# Nanobody variants against translation initiation factor IF-1

Target, translation initiation factor IF-1: MAKEEVLEFPGVVTELLPNATFRVKLENEHEIIAHTAGRMRKNRIRVLAGDKVLVEMTPYDLTKGRITYRFK

Starting nanobody (VHH): QVQLQESGGGLVQPGGSLRLSCAASGFTFSKYPMSWVRQAPEKGLEWVSTIFQNGKYIYYKDSVKGRFTVSRDNAKNTLYLQMNSLKPEDAAQYYCARHNTINYDPHEEGIDLRGQGTQVTVSS

Predicted complex (target, then binder):
């Protein structure tokens, strides 16, 4: 099974967008559009503006990411 | 007018070194994350390294970590890749790639600009 290349960053949600997407500003000042991971939706974890999150991205597209964790 | 131009490729022996450069023009270089990607014959495009806008956040493909160093000089609009301890599997056409910064269209490519590439050949 091949290893997938994934970049991970902490960030802060700056804006809620339509269709369950979020604008996130990463710790490196880079901004992306992110969607929550299915596990977070299954567990009914809601993400709001101002929340600190962990984001996964592929190195082939740095405009989109997947929120995998919400920090407390 | 918007372009990326790679240079510095060539033929080296295994264990040798090369330094690639990429000159950017026609856009605000410092506003974009940049990557090096490569393509060998019979292979798809392969990610090598990414450096974010201010040069402080840097990521490498595992197989090149410790051997390659990416850097950028935003005052000179130039991206660099120092390649040390080169191996035959590193032989490829190397491209400088600019990443799109915000993309609401799921059908658009994340990498929106590449240069013509520069060839790296490692002799056996």
């Amino acid at each position: 099974m091949a290893k997938e290349e994934v970049l991970e960053f902490p960030g802060v949600v700056t804006e809620l967008l339509p269709n369950a997407t979020f604008r996130v500003k990463l710790e490196n000042e880079h901004e992306i559009i992110a969607h929550t991971a299915g596990r977070m939706r299954k567990n009914r974890i809601r993400v709001l503006a101002g929340d600190k999150v962990l984001v996964e991205m592929t190195p082939y597209d740095l405009t989109k990411g997947r929120i995998t964790y919400r920090f407390k | 007018q918007v372009q990326l131009q790679e240079s510095g490729g060539g033929l080296v022996q295994p264990g040798g070194s090369l330094r690639l450069s990429c000159a950017a023009s026609g856009f605000t270089f410092s506003k974009y994350p940049m990557s090096w990607v490569r393509q060998a014959p019979e292979k798809g495009l392969e990610w090598v390294s990414t450096i974010f806008q201010n040069g402080k956040y840097i990521y490498y493909k595992d197989s090149v970590k410790g051997r390659f160093t990416v850097s950028r000089d935003n005052a000179k609009n130039t991206l660099y890749l120092q390649m040390n301890s080169l191996k035959p599997e590193d032989a490829a056409q190397y491209y400088c790639a600019r990443h799109n910064t915000i993309n609401y269209d799921p059908h658009e490519e994340g990498i929106d600009l590449r240069g013509q590439g520069t060839q790296v050949t490692v002799s056996s």

The site on IF-1 comprises strand residues L7, F9, R23, H30, E31, I32, I33, M57 and K64, and loop residues E5, E27, N28 and P59 to T63. Numbering is sequential along each chain and follows no antibody scheme. All structures and binding changes are computed, not measured, and reflect how a predictive model rates each variant's interface.

## 1. G110H

G110H, in CDR3, is predicted to impair binding and is dropped. The glycine lightly touches target Y60 and D61. A histidine ring may not fit beside this loop, but the variant cannot be placed reliably, so its contacts are unknown.

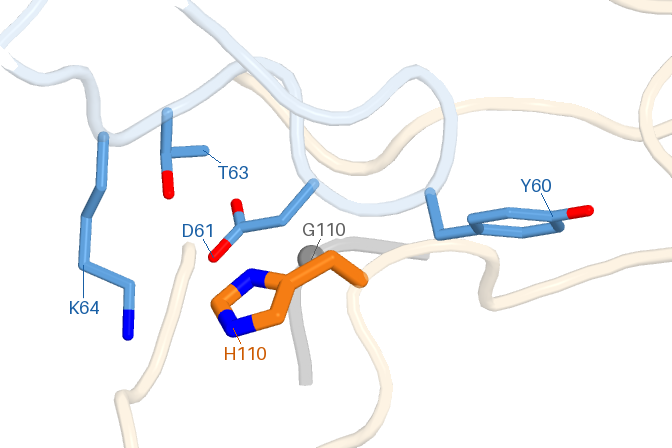
G110H with target Y60, D61, T63 and K64, showing the old residue in gray, the new one in orange and the target in blue. These views use one predicted model apiece and draw its polar contacts as dashes; some don't hold up in repeat predictions, and the text doesn't count them.

## 2. S35Y+Y57F

With S35Y+Y57F, computed binding goes down, and the starting design stays. Binder S35 (CDR1) grazes target P59, while binder Y57 (CDR2) rests on target E27 and N28. Added bulk at 35 or the missing hydroxyl at 57 could be responsible, but the variant's pose is uncertain and neither mutation is tested alone.

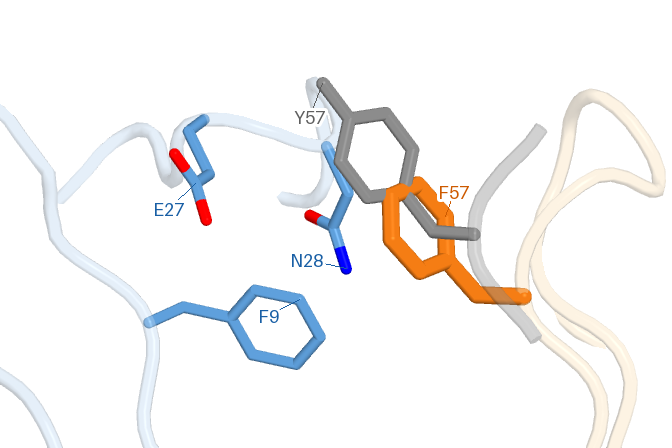
Y57F with target F9, E27 and N28.

## 3. P106N

P106N, in CDR3, is predicted to be harmless but brings no gain and is not kept. The proline's marginal contact with target K64 disappears, and binder N100 no longer lies against target T63. Neither contact seems to contribute much here.

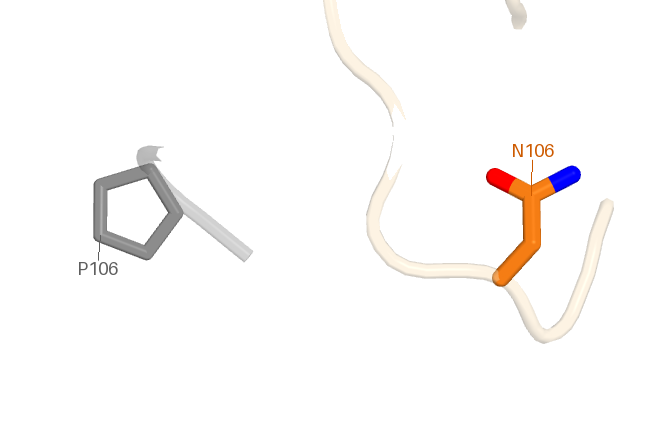
P106N, with the old binder laid onto the new pose.

## 4. I102N

I102N leaves computed binding about the same, so isoleucine stays at this CDR3 position. It sits against target E31, whereas asparagine only brushes T63. New contacts elsewhere may compensate: binder Y57 hydrogen-bonds to the target E27 backbone, and binder N103 and Y104 meet target I32 and R23, respectively.

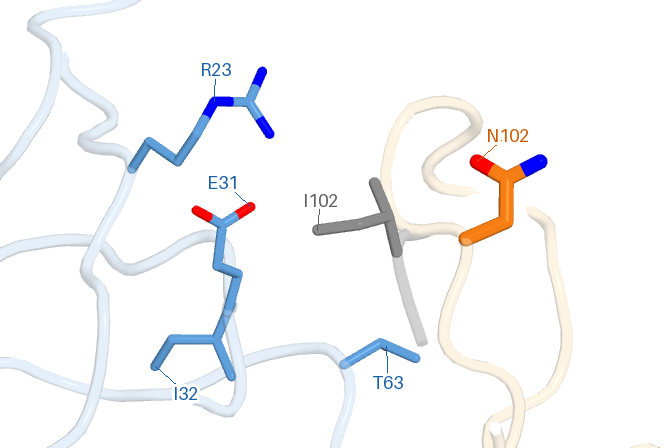
I102N with target R23, E31, I32 and T63.

## 5. E108G

E108G is predicted to improve binding and is carried forward. Neither residue at this CDR3 position holds a contact with IF-1, although binder Y57 now reaches target F9. Glycine may let the loop settle differently, or losing a negative charge may suit a site with several acidic residues. The contacts establish neither explanation.

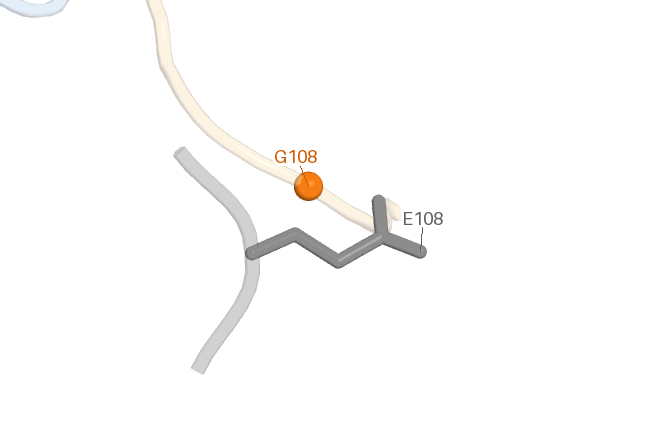
E108G, with no target residue close enough to be drawn.

## 6. N100A

N100A is computed to be favorable and joins E108G in the best design so far. In CDR3, the asparagine skims target H30 and T63, and the alanine skims L62 and T63. Binder Y57 loses its contact with target F9. A small nonpolar group may suit the surroundings of target L62 better than an amide, though such light contacts are weak evidence.

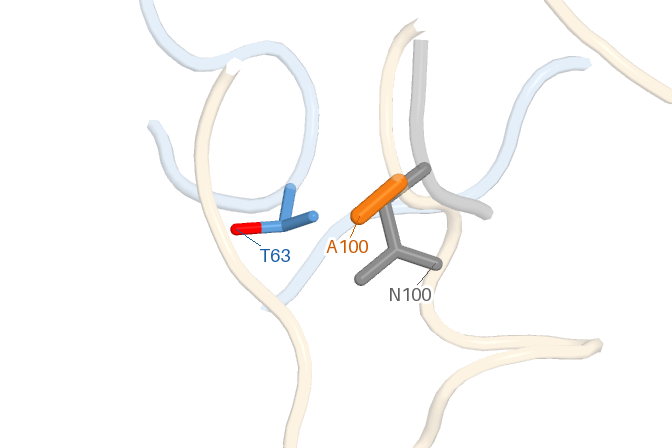
N100A with target T63.

## 7. I102P

I102P is predicted to be very harmful and is discarded. In the best design so far, binder I102 now nestles against target E31, I32, I33 and T63. Proline keeps all of these but I33, and binder N103 gains contact with target E31. The shorter reach of proline and its constraint on the backbone may both spoil the fit.

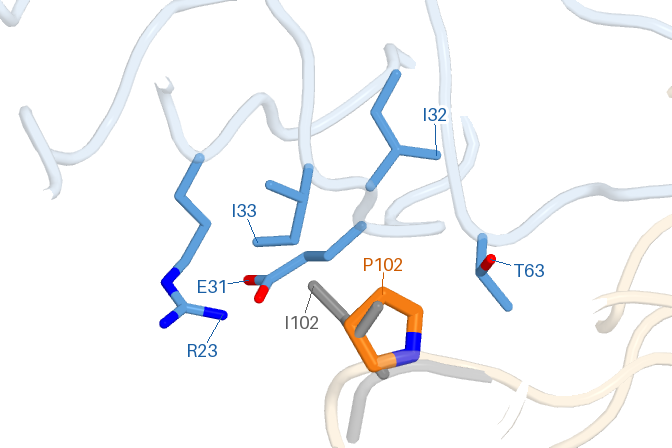
I102P with target R23, E31, I32, I33 and T63.

## 8. E109A

E109A is neutral in silico and is not adopted. This CDR3 glutamate forms a salt bridge with target K64 but also lies near the like charge of target D61. Alanine has only glancing contact with D61, T63 and K64. Removing an attraction and a repulsion together plausibly leaves little net change.

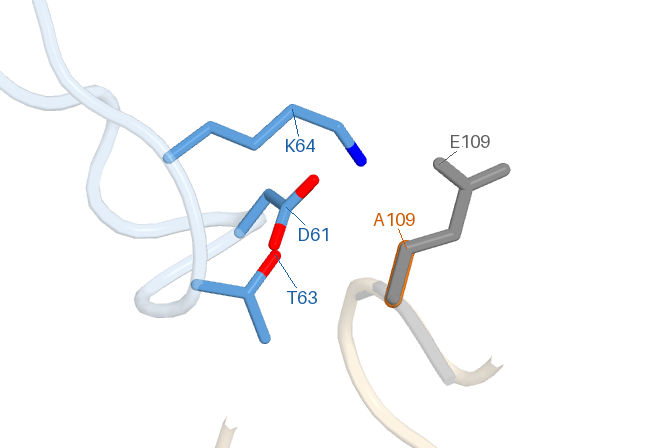
E109A with target D61, T63 and K64.

## 9. I102Q

With I102Q, computed binding goes down sharply, and isoleucine is retained. Its contacts with target E31, I32, I33 and T63 shrink to a faint touch on T63. Binder E109 also loses its salt bridge to target K64 and its proximity to D61, and binder G110 loses its backbone hydrogen bond to D61. A flexible, polar side chain apparently fails to anchor CDR3.

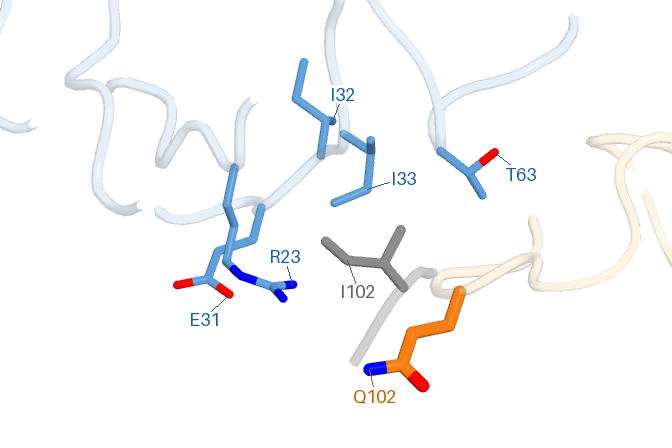
I102Q with target R23, E31, I32, I33 and T63.

## 10. I102D

I102D is computed to be strongly unfavorable and is set aside. Aspartate keeps none of the isoleucine's contacts, and binder E109 and G110 lose the same interactions as in step 9. A short, charged side chain is costly to bury, and target E31 may also repel it.

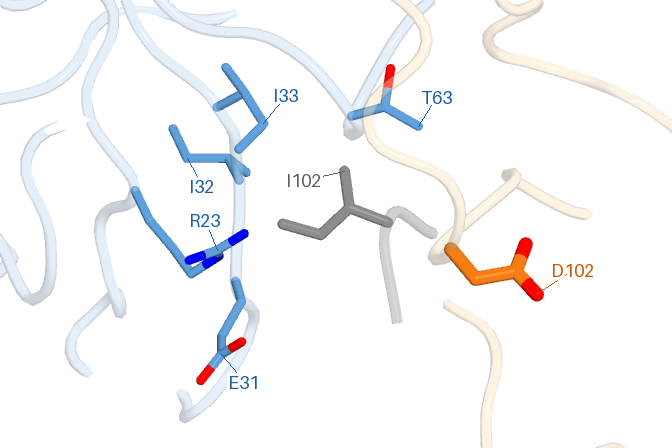
I102D with target R23, E31, I32, I33 and T63.

## 11. N103G

N103G underperforms the best design so far in silico and is dropped. The asparagine only grazes target E31, and glycine makes no lasting contact. So small a loss hardly explains the result, although glycine may loosen CDR3 next to binder I102.

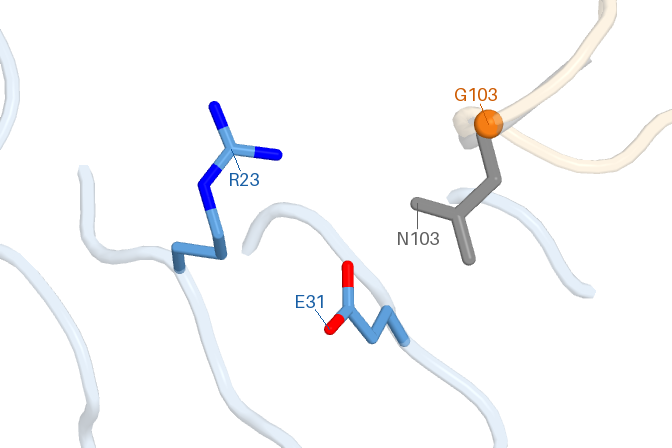
N103G with target R23 and E31.

## 12. I102S

I102S is predicted to impair binding severely and is not kept. Serine hydrogen-bonds to the backbone of target E31, and binder N103 settles against that residue too. These gains apparently cannot replace the isoleucine's fit against target E31, I32, I33 and T63. The tolerance of I102N in step 4 may reflect the starting design, where I102 lies against E31 alone and has less to lose.

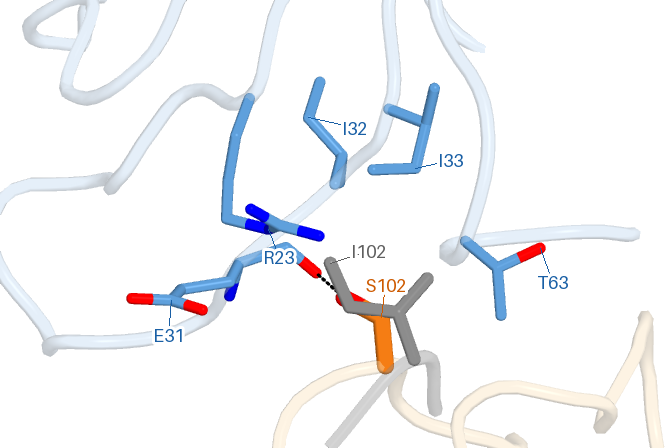
I102S with target R23, E31, I32, I33 and T63.

## 13. I58T+Y104N

I58T+Y104N is predicted to be helpful, and both mutations are carried forward. Neither position 58 (CDR2) nor 104 (CDR3) engages IF-1 consistently before or after the change; the contact of binder Y104 with target I33 in the starting design is already gone. Both new residues are smaller and more polar, but the contacts do not explain the gain, and neither mutation can be credited alone.

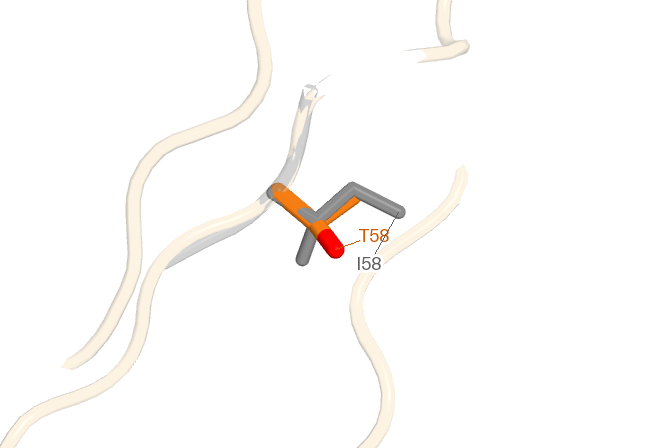
I58T, with no target residue close enough to be drawn.

## 14. Q53N

Q53N makes little difference to computed binding, and glutamine stays. Shortening this CDR2 side chain removes its hydrogen bond to target H30. Binder Y57, Y59 and I102 also lose contact with target E27, L7 and R23, respectively. These interactions appear dispensable in this variant.

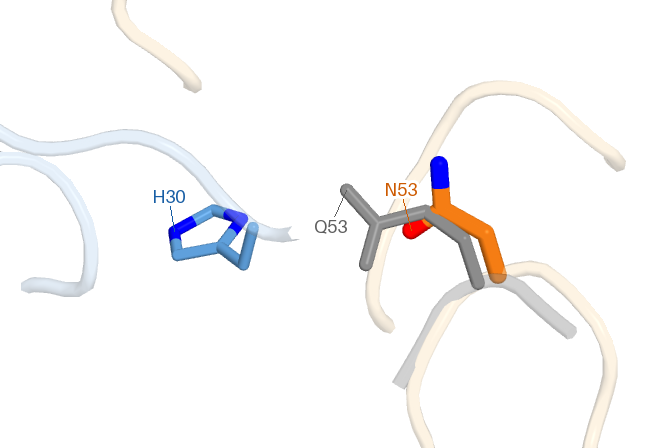
Q53N with target H30.

## 15. N103D+G110A

N103D+G110A is computed to be unfavorable and is discarded. Binder N103 lightly touches target R23 and E31, and aspartate puts a negative charge beside E31. At binder position 110, alanine leans on target D61 in place of the glycine's backbone hydrogen bond. Binder H99 and I102 lose contact with target Y60 and R23, respectively, and binder E109 is no longer near D61. Charge repulsion and the lost hydrogen bond are both plausible causes, which this step cannot separate.

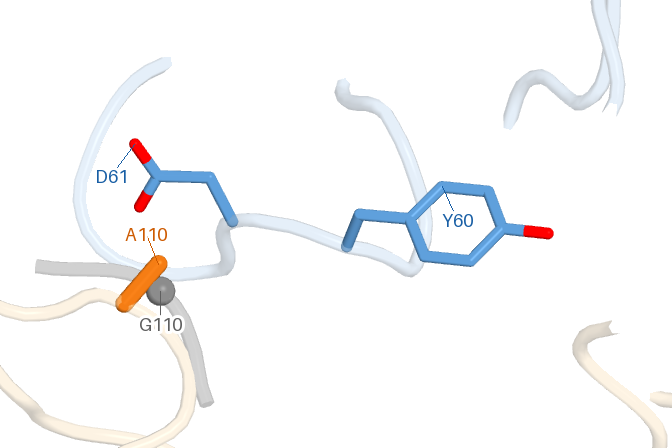
G110A with target Y60 and D61.

## 16. Y59V+A100W

Y59V+A100W is predicted to be harmful and is not adopted. In CDR2, valine meets target L7 and F9 as tyrosine does, though probably over less surface. In CDR3, tryptophan only skims target L62 and T63, like the much smaller alanine.

Binder Y57 gains contact with target F9 and a hydrogen bond to E27, and binder I111 reaches target Y60. However, binder H99 and I102 part from target Y60 and R23, respectively. The rearranged interface seems to fit less well, and either mutation could be the cause.

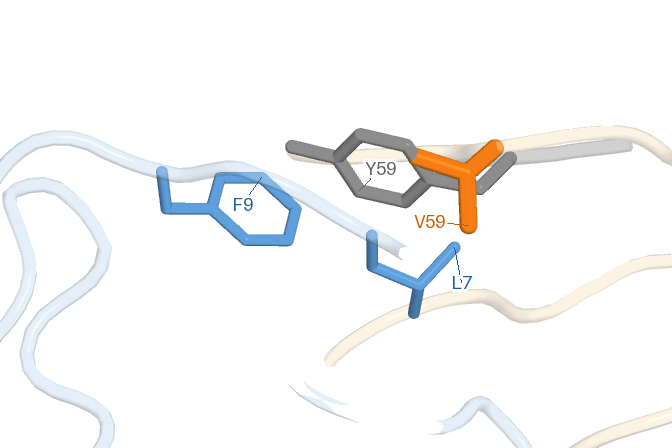
Y59V with target L7 and F9.

## Final design

The best design overall comes from step 13. It carries I58T+N100A+Y104N+E108G, far outperforms the start in silico and has a confidently predicted interface.

Final sequence: QVQLQESGGGLVQPGGSLRLSCAASGFTFSKYPMSWVRQAPEKGLEWVSTIFQNGKYTYYKDSVKGRFTVSRDNAKNTLYLQMNSLKPEDAAQYYCARHATINNDPHGEGIDLRGQGTQVTVSS

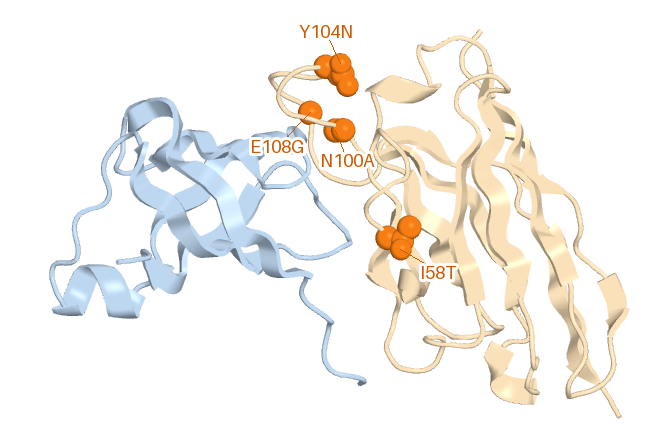
The final complex, with IF-1 in pale blue, the nanobody in pale orange and the side chains that differ from the start as orange spheres.

## What the predictions favor against IF-1

The modelled interface rests on aromatic and nonpolar residues. Binder W47, in the framework, covers target E5, L7, P59 and Y60 and makes a backbone hydrogen bond to Y60. Binder F52 lies on target F9, N28, H30 and L62, binder Y57 on target E27 and N28, and binder Y59 on target L7 and F9. Binder P33 and H99 also meet target L62, and binder K61 forms a salt bridge with target E5. Of these, only Y57 and Y59 are varied, and never alone, so their roles are inferred mainly from structure.

The clearest preference is for hydrophobic isoleucine at binder position 102, which in the final design spans target R23, E31, I32, I33 and T63. Around it, the predictions favor small residues, alanine at 100 and glycine at 108 and 110, with neutral asparagine at 103 and the polar pair T58 and N104. The favorable mutations all lie at positions with little or no direct contact, whereas the polar contacts of binder Q53 and E109 can each be lost at little predicted cost.

The predictions argue against proline or polar and charged residues at binder position 102 once it is fully engaged, glycine at 103 and a bulky residue at 110. With less certainty about the individual mutations, they also disfavor S35Y+Y57F, N103D+G110A and Y59V+A100W.